Interviewer: Which part of the bacterial acyl carrier protein does this 93-residue minibinder cover?

Designer: It covers a patch of helices and loops where oily side chains sit among acidic ones. Proteins of this family ferry growing acyl chains between enzymes. Everything we discuss is computed, not measured: the structures are modelled, and the outcomes are in silico predictions of binding taken from a model's interface score.

Interviewer: Here are the sequences, each numbered from its first residue.
Target, acyl carrier protein: MSQPDTAAAAIADQLATFIQDSLLLGKPTDVRGLTSFLEAGIIDSTGVLELVQFIEETWDCKVADEDMVPDNLDSLPRLVAFIQKKKAG
Starting binder: PTAIEELIRILRQGIYLGRRILAEALRRPDSPELRERLRRFREKARRLVSGYEGAEEDPDLREFLRLLEEIERRPSREKSEELIRIMERIIRR

Computed backbone of the complex, before any changes:
Amino acid sequence: MSQPDTAAAAIADQLATFIQDSLLLGKPTDVRGLTSFLEAGIIDSTGVLELVQFIEETWDCKVADEDMVPDNLDSLPRLVAFIQKKKAG
Amino acid sequence: PTAIEELIRILRQGIYLGRRILAEALRRPDSPELRERLRRFREKARRLVSGYEGAEEDPDLREFLRLLEEIERRPSREKSEELIRIMERIIRR
């Protein structure tokens, strides 16, 4: 079975790649180092939908309106923790 | 923390949901489900802002509410982006 650290690293890698390639479109931003996506301004008006769709398709989970808060979404570590919580429950 | 700081903190909690609802409404402007979600978001925002003394004299808060009402009637990409910029300006105050 996967270990939490290895699973978390894989999730982080997939998210970082998606954000870099699909939302930042090649801009040289250190996604892993950002403490707040909101403060960095990296998610635009359509990027939220693309991110949510990627999460739901990749990890076969649902992101409800109640989940749409910065504590779940506003950095790579928060996204990883959120996805792991969804997979466990 | 002041009353305005508390308002800002609560608005930060809603900005991701707001972005989601606004973007979905642009894709499906005739969806009764999405219009209801947008209506609920606007009502929450109105109650939040009207609970703070001085809100009527704050041009960003007035414009925030005005744009939400306009977008609820007629979803618009340009107005939605303007709304998000105003929210981000308020949050960073």
């Amino acid at each position: 079975m996967s270990q939490p650290d290895t699973a978390a690293a894989a999730i982080a890698d997939q998210l970082a790649t998606f954000i870099q390639d699909s939302l930042l479109l090649g801009k040289p931003t250190d996604v892993r180092g950002l403490t707040s996506f909101l403060e960095a301004g990296i998610i635009d008006s359509t990027g939220v939908l693309e991110l949510v769709q990627f999460i739901e398709e990749t990890w076969d989970c649902k992101v409800a309106d109640e989940d749409m808060v910065p504590d779940n979404l506003d950095s790579l570590p928060r996204l990883v923790a959120f996805i792991q919580k969804k997979k466990a429950g | 923390p002041t009353a305005i700081e508390e308002l800002i903190r609560i608005l930060r909690q809603g900005i991701y949901l707001g972005r989601r609802i606004l973007a979905e409404a642009l894709r499906r402007p005739d969806s009764p489900e999405l219009r209801e979600r947008l209506r609920r978001f606007r009502e929450k925002a109105r109650r939040l802002v009207s609970g703070y003394e001085g809100a009527e004299e704050d041009p960003d808060l007035r414009e925030f509410l005005r744009l939400l009402e306009e977008i609820e009637r007629r979803p618009s990409r340009e107005k939605s982006e303007e709304l998000i910029r105003i929210m981000e300006r308020i949050i960073r105050r």
What holds the starting complex together?

Designer: Mostly the binder's helix 1. Its Y16 lies against the target's L38, V48, M68, P70, L73 and D74, and also hydrogen-bonds to D74. Binder I15 meets L38, L17 meets D65 and M68, and A23, E24 and R27 all meet L49. Among the binder's arginines, R12 forms a salt bridge with D74, while R20 and R37, the latter on helix 2, each form one with D65. R20 also hydrogen-bonds to the backbone of V63. This design is the first running best.

Interviewer: Take I15S on helix 1 together with R37E on helix 2. How does that variant do?

Designer: It scores far below the running best, which stays as it is. I15 was resting on the target's L38 and R37 was paired with D65. The model finds no trustworthy placement for the variant, so its new contacts can't be read. One likely factor is charge: E37 would bring a negative group towards an acidic residue.

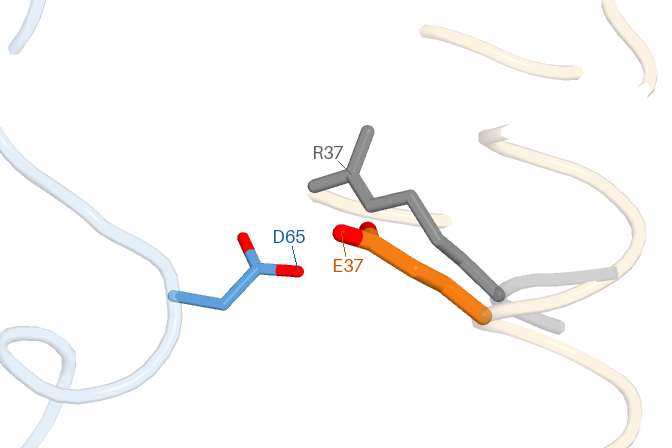
R37E, modelled onto the earlier design's pose, with the old side chain in gray, the new one in orange and the target's D65 in blue. Throughout, dashed lines are the polar contacts of just the one model drawn; the description keeps to bonds found in a majority of the models.

Interviewer: Next, R12A on helix 1 with E81M on helix 4?

Designer: This one scores below the running best, so neither substitution is kept. R12 had a salt bridge with the target's D74, and E81 only grazed S45. The variant's pose is uncertain, but alanine has no charge to offer D74, which may account for part of the drop. E81M could matter too.

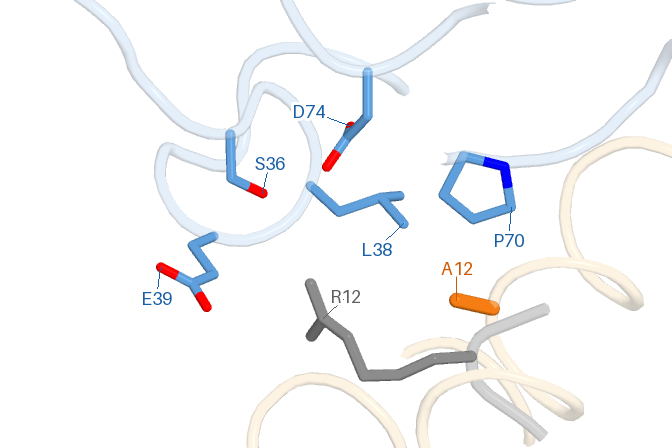
R12A, shown with the target's S36, L38, E39, P70 and D74.

Interviewer: What about two methionines on helix 1, L17M and R27M?

Designer: The pair scores far below the running best, and the design is unchanged. L17 touched the target's D65 and M68, and R27 lay on L49. Methionine is oily, much like leucine, so the old contacts don't explain so large a fall, and the new pose is too unsure to help.

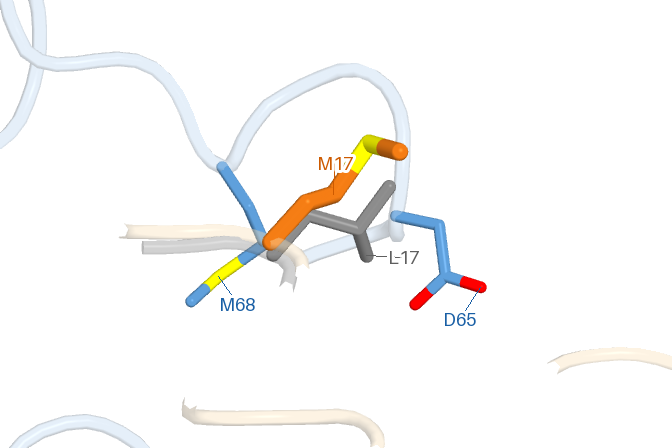
L17M, modelled onto the earlier design's pose, beside the target's D65 and M68.

Interviewer: Y16R on helix 1, tried with E81Y on helix 4?

Designer: Far below the running best again, and not carried forward. Y16 had the broadest set of contacts in the interface, while E81 had only a slight touch on the target's S45. No reliable pose emerges for the variant. A plausible reason is that a charged arginine suits the oily L38, V48, M68, P70 and L73 less well than an aromatic ring does.

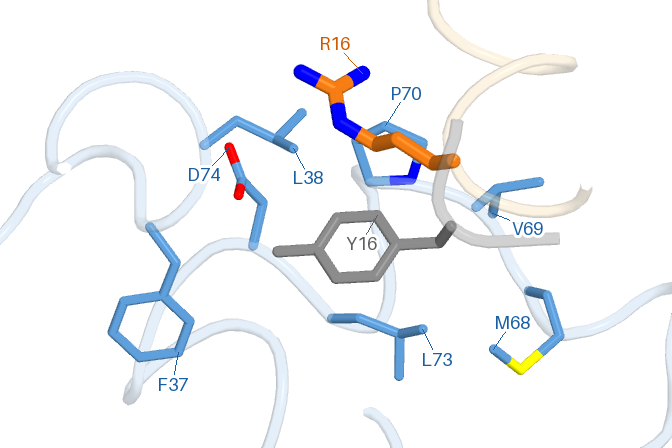
Y16R, modelled onto the earlier design's pose, near the target's F37, L38, M68, V69, P70, L73 and D74.

Interviewer: Positions 15 and 37 come up again, this time as I15Q and R37L.

Designer: That variant also scores far below the running best, which stands. The contacts at stake are the same, I15 on the target's L38 and R37 paired with D65, and once more the modelled pose can't be trusted. Leucine can't form a salt bridge, so losing the pairing with D65 probably hurts, though I15Q may share the blame.

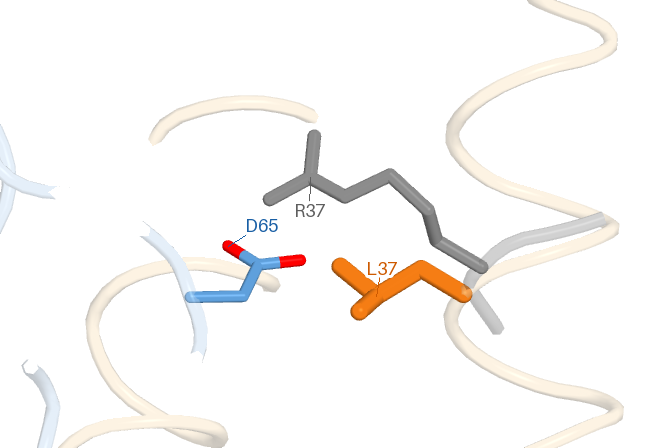
R37L, modelled onto the earlier design's pose, facing the target's D65.

Interviewer: R12A returns, now alongside R19F, also on helix 1. What happens?

Designer: It scores far above the running best and replaces it. A12 gives up the salt bridge with the target's D74 and merely brushes P70. R19 had touched D44 and V48; F19 now reaches L38, D44, S45 and V48. The aromatic ring probably suits the oily L38 and V48 better than a charged chain did. R12A fell short beside E81M, so its partner matters, but neither test isolates it.

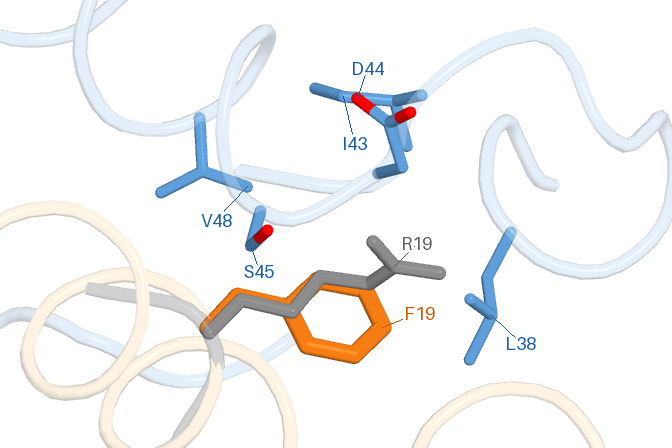
R19F, with the target's L38, I43, D44, S45 and V48.

Interviewer: From that design, four substitutions: L17V and F19M on helix 1, R77K and R92Q on helix 4.

Designer: The variant scores far below the running best, so all four are dropped. V17 still meets the target's D65 and M68, and M19 still meets L38, D44, S45 and V48. The visible losses are on helix 4: R77 gives up a slight touch on T46, and R92 a hydrogen bond to the backbone of E39. Those lost polar contacts may contribute, but four changes at once leave the cause open.

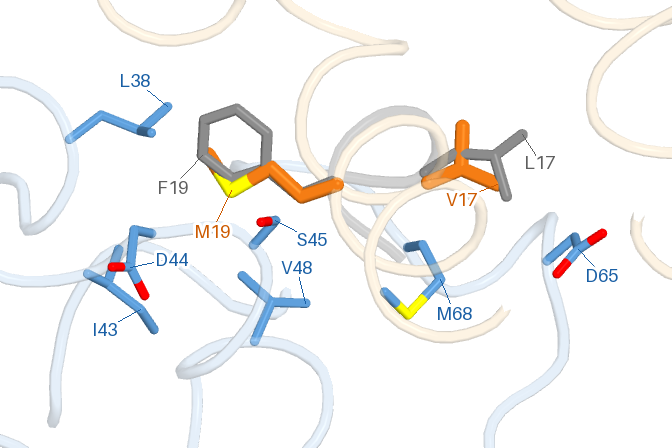
F19M and L17V, with the target's L38, I43, D44, S45, V48, D65 and M68.

Interviewer: L17A on helix 1, with E88D on helix 4?

Designer: It lands far below the running best, and L17 stays. A17 only skims the target's D65 and M68, where leucine had made fuller contact. E88 had grazed L38, and D88 touches nothing steadily. Alanine is probably too small to fill leucine's place, although E88D can't be ruled out as a contributor.

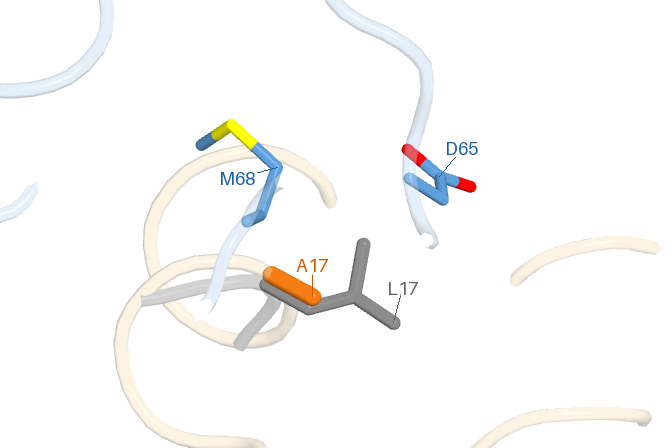
L17A, beside the target's D65 and M68.

Interviewer: Now A12K on helix 1 and I91L on helix 4.

Designer: This variant scores above the running best and takes its place. K12 touches the target's P70 as lightly as A12 did. L91 rests firmly on L38, which I91 had only grazed, and the binder's I84 now meets S45. The added oily contact at L38 is the likelier source of the gain, but A12K came with it.

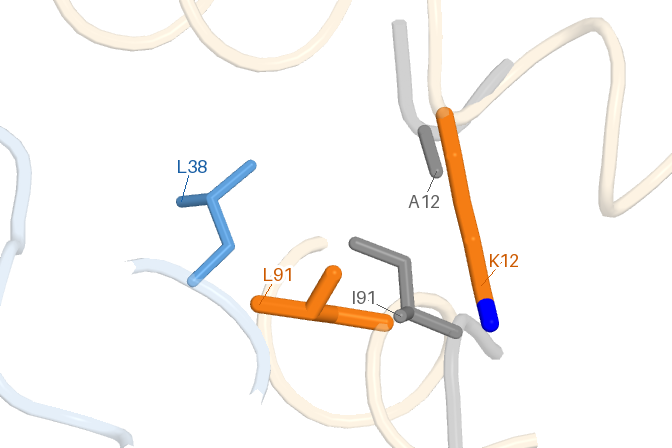
I91L and A12K, with the old binder laid onto the new pose, near the target's L38.

Interviewer: On helix 1 of the new design, R20E and R27Y?

Designer: They score far below the running best, so both arginines remain. In this design R20 forms salt bridges with the target's E56 and D65, hydrogen-bonds to the backbone of V63 and lies on M68, while R27 covers L49. The variant's own pose is not dependable. Reversing the charge at position 20 would set a glutamate against two acids, which is a reasonable explanation, with R27Y's share unknown.

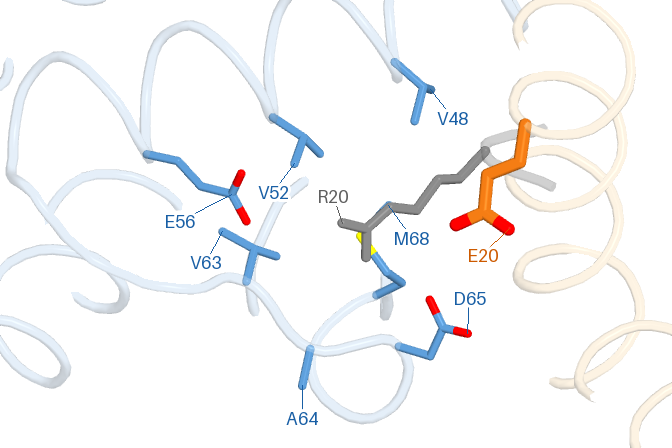
R20E, modelled onto the earlier design's pose, among the target's V48, V52, E56, V63, A64, D65 and M68.

Interviewer: Y16F on helix 1, paired with K44I on helix 2?

Designer: The result is below the running best, which is kept. F16 still lies against the target's L38, V48, M68, P70, L73 and D74, but it loses I43 and the hydrogen bond to D74. Position 44 has no steady contact with the target before or after. Phenylalanine lacks tyrosine's hydroxyl, so the missing hydrogen bond may be part of the cost.

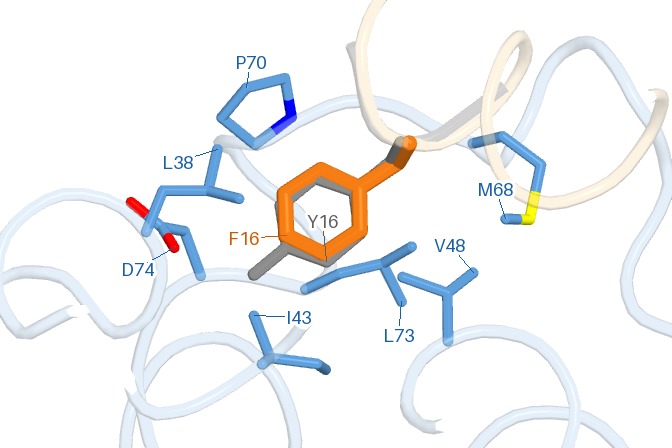
Y16F, with the target's L38, I43, V48, M68, P70, L73 and D74.

Interviewer: And two charge changes on helix 1, L17R with R20D?

Designer: Far below the running best, with nothing carried forward. L17 had been touching the target's D65 and M68, and R20 had its salt bridges with E56 and D65. The model can't place this variant with confidence. An aspartate at 20 would face those same acids, so repulsion is a fair guess, but the test doesn't separate it from L17R.

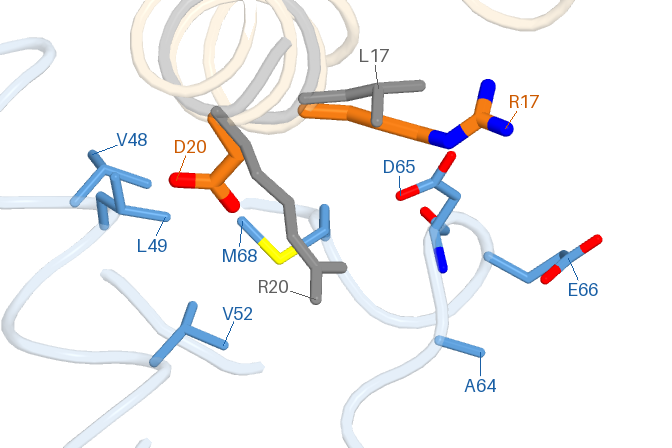
R20D and L17R, modelled onto the earlier design's pose, near the target's V48, L49, V52, A64, D65, E66 and M68.

Interviewer: Neighbours next, K12Q and Q13H on helix 1.

Designer: That pair scores far below the running best, so K12 and Q13 stay. Q12 brushes the target's P70 just as K12 did, and H13 meets V69 as well as P70, where Q13 met P70 alone. Elsewhere, the binder's E24 loses its contact with L49. These contacts don't account for so large a drop.

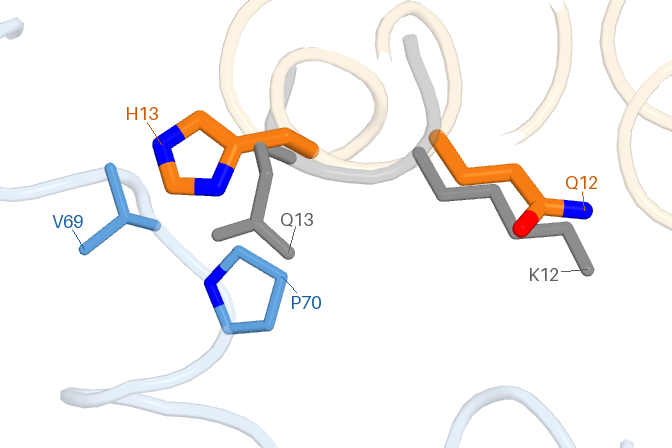
Q13H and K12Q, beside the target's V69 and P70.

Interviewer: Q13L on helix 1, along with R37N on helix 2?

Designer: It scores far below the running best and is set aside. Q13 sat on the target's P70, and R37 both touched D65 and formed a salt bridge with it. The new pose is unreliable. Asparagine carries no charge to pair with D65, which may be one reason, but Q13L changed at the same time.

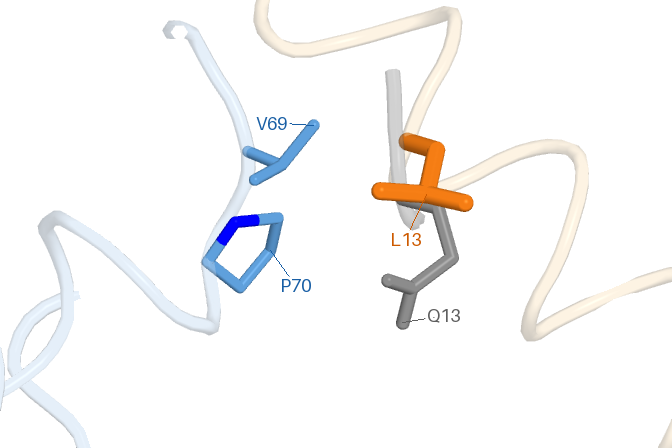
Q13L, modelled onto the earlier design's pose, close to the target's V69 and P70.

Interviewer: Four together: Q13N, Y16F and R20K on helix 1, and E63S on helix 3.

Designer: They score below the running best, which doesn't change. N13 makes only light contact with the target's M68, V69 and P70. F16 loses V48 and the hydrogen bond to D74. K20 keeps M68 and the salt bridge with D65, but gives up E56 and the backbone of V63. Position 63 has no steady target contact either way. Lysine retains the positive charge yet holds fewer partners here, which may explain some of the loss.

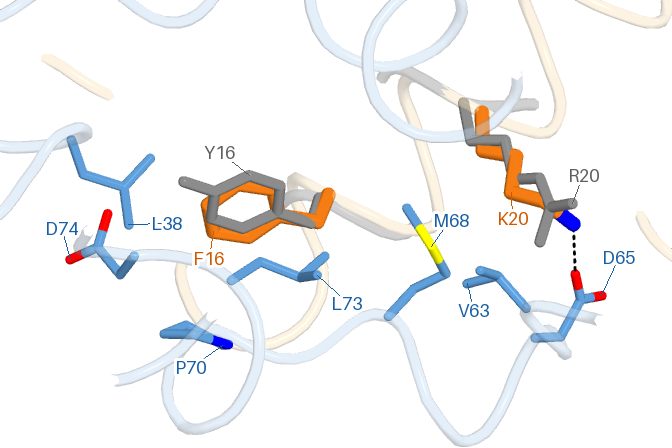
Y16F and R20K, with the target's L38, V63, D65, M68, P70, L73 and D74.

Interviewer: Another foursome: L17I and R27K on helix 1, R37W on helix 2 and I84A on helix 4.

Designer: This variant is far below the running best, so none of the four is adopted. The old side chains met the target at D65 and M68 (L17), L49 (R27), D65 (R37) and S45 (I84). No confident arrangement replaces them. Tryptophan can't restore the salt bridge with D65, a probable handicap, but the other three changes blur the picture.

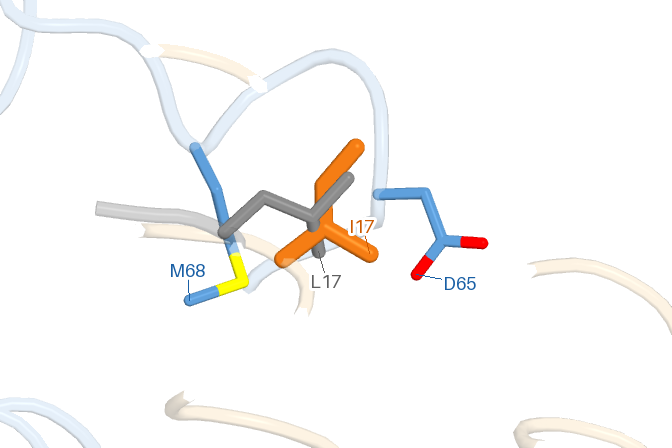
L17I, beside the target's D65 and M68.

Interviewer: Two tryptophans on helix 1, Q13W and E24W?

Designer: Far below the running best, and both original residues are retained. Q13 was resting on the target's P70 and E24 on L49. The model's placement of the variant is too uncertain to read. Tryptophan is much larger than either residue, so crowding is a possible cause, though the two positions weren't tested apart.

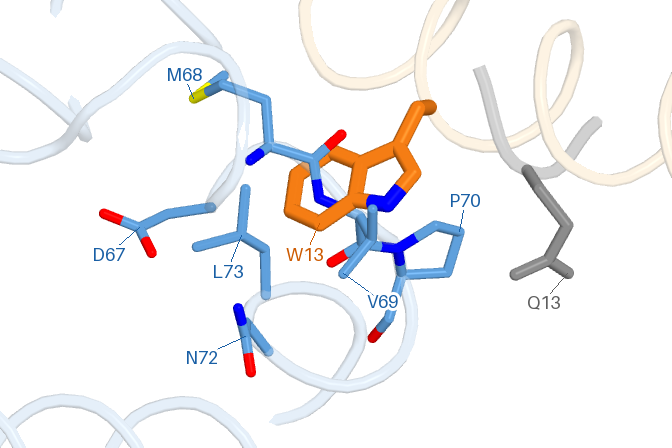
Q13W, modelled onto the earlier design's pose, near the target's D67, M68, V69, P70, N72 and L73.

Interviewer: Y16F on helix 1 again, with L83A, M87L and E88D on helix 4?

Designer: This set scores above the running best and becomes the new one. F16 again loses I43 and the hydrogen bond to the target's D74, but keeps L38, V48, M68, P70, L73 and D74 itself. Positions 83 and 87 have no steady target contact before or after, and D88 drops a slight touch on D44. The binder's R92 gains a hydrogen bond to the backbone of L38, which may help. The contacts don't show which substitution earns the rise.

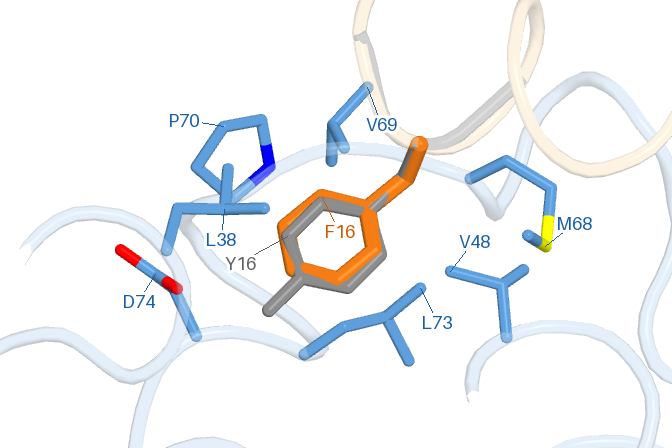
Y16F, with the target's L38, V48, M68, V69, P70, L73 and D74.

Interviewer: So which design finishes on top, and how does it compare with the start?

Designer: That latest variant does, scoring far above the starting design with a confidently predicted interface. Seven substitutions separate the two: R12K, Y16F, R19F, L83A, M87L, E88D and I91L.
Final binder: PTAIEELIRILKQGIFLGFRILAEALRRPDSPELRERLRRFREKARRLVSGYEGAEEDPDLREFLRLLEEIERRPSREKSEEAIRILDRILRR

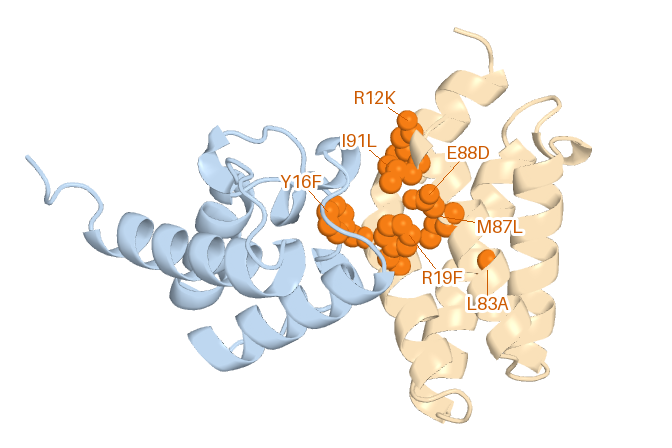
The whole final complex, target in pale blue and binder in pale orange, with the side chains that differ from the start as orange spheres.

Interviewer: What does this target want from a binder?

Designer: The predictions favor an oily, aromatic-bearing helix 1 flanked by positive charges. Position 16 wants an aromatic ring against the target's L38, V48, M68, P70 and L73. Tyrosine and phenylalanine both appear in running bests, although Y16F fell short in two other combinations; arginine did much worse in its one test. At 19, phenylalanine is favored over the original arginine, near L38 and V48.

Positions 15 and 17 are best left as isoleucine and leucine. Polar replacements at 15 fell far short. So did every replacement at 17, even oily ones, but always in company, so the exact demand there remains unclear.

The acids call for arginine at 20, near E56 and D65, and at 37, near D65. Lysine at 20 fell less far than glutamate or aspartate, in a different mixture of changes. All four replacements at 37 failed badly, again never alone. Acidic side chains facing these residues look like the clearest thing to avoid.

Q13, E24 and R27 also seem worth keeping, since no variant that changed them scored higher. Position 12 looks more flexible: arginine, alanine and lysine have all sat in a running best. On helix 4, the predictions favor leucine at 91 against L38, with I84 on S45 and R92 bonded to the backbone of L38 as likely support.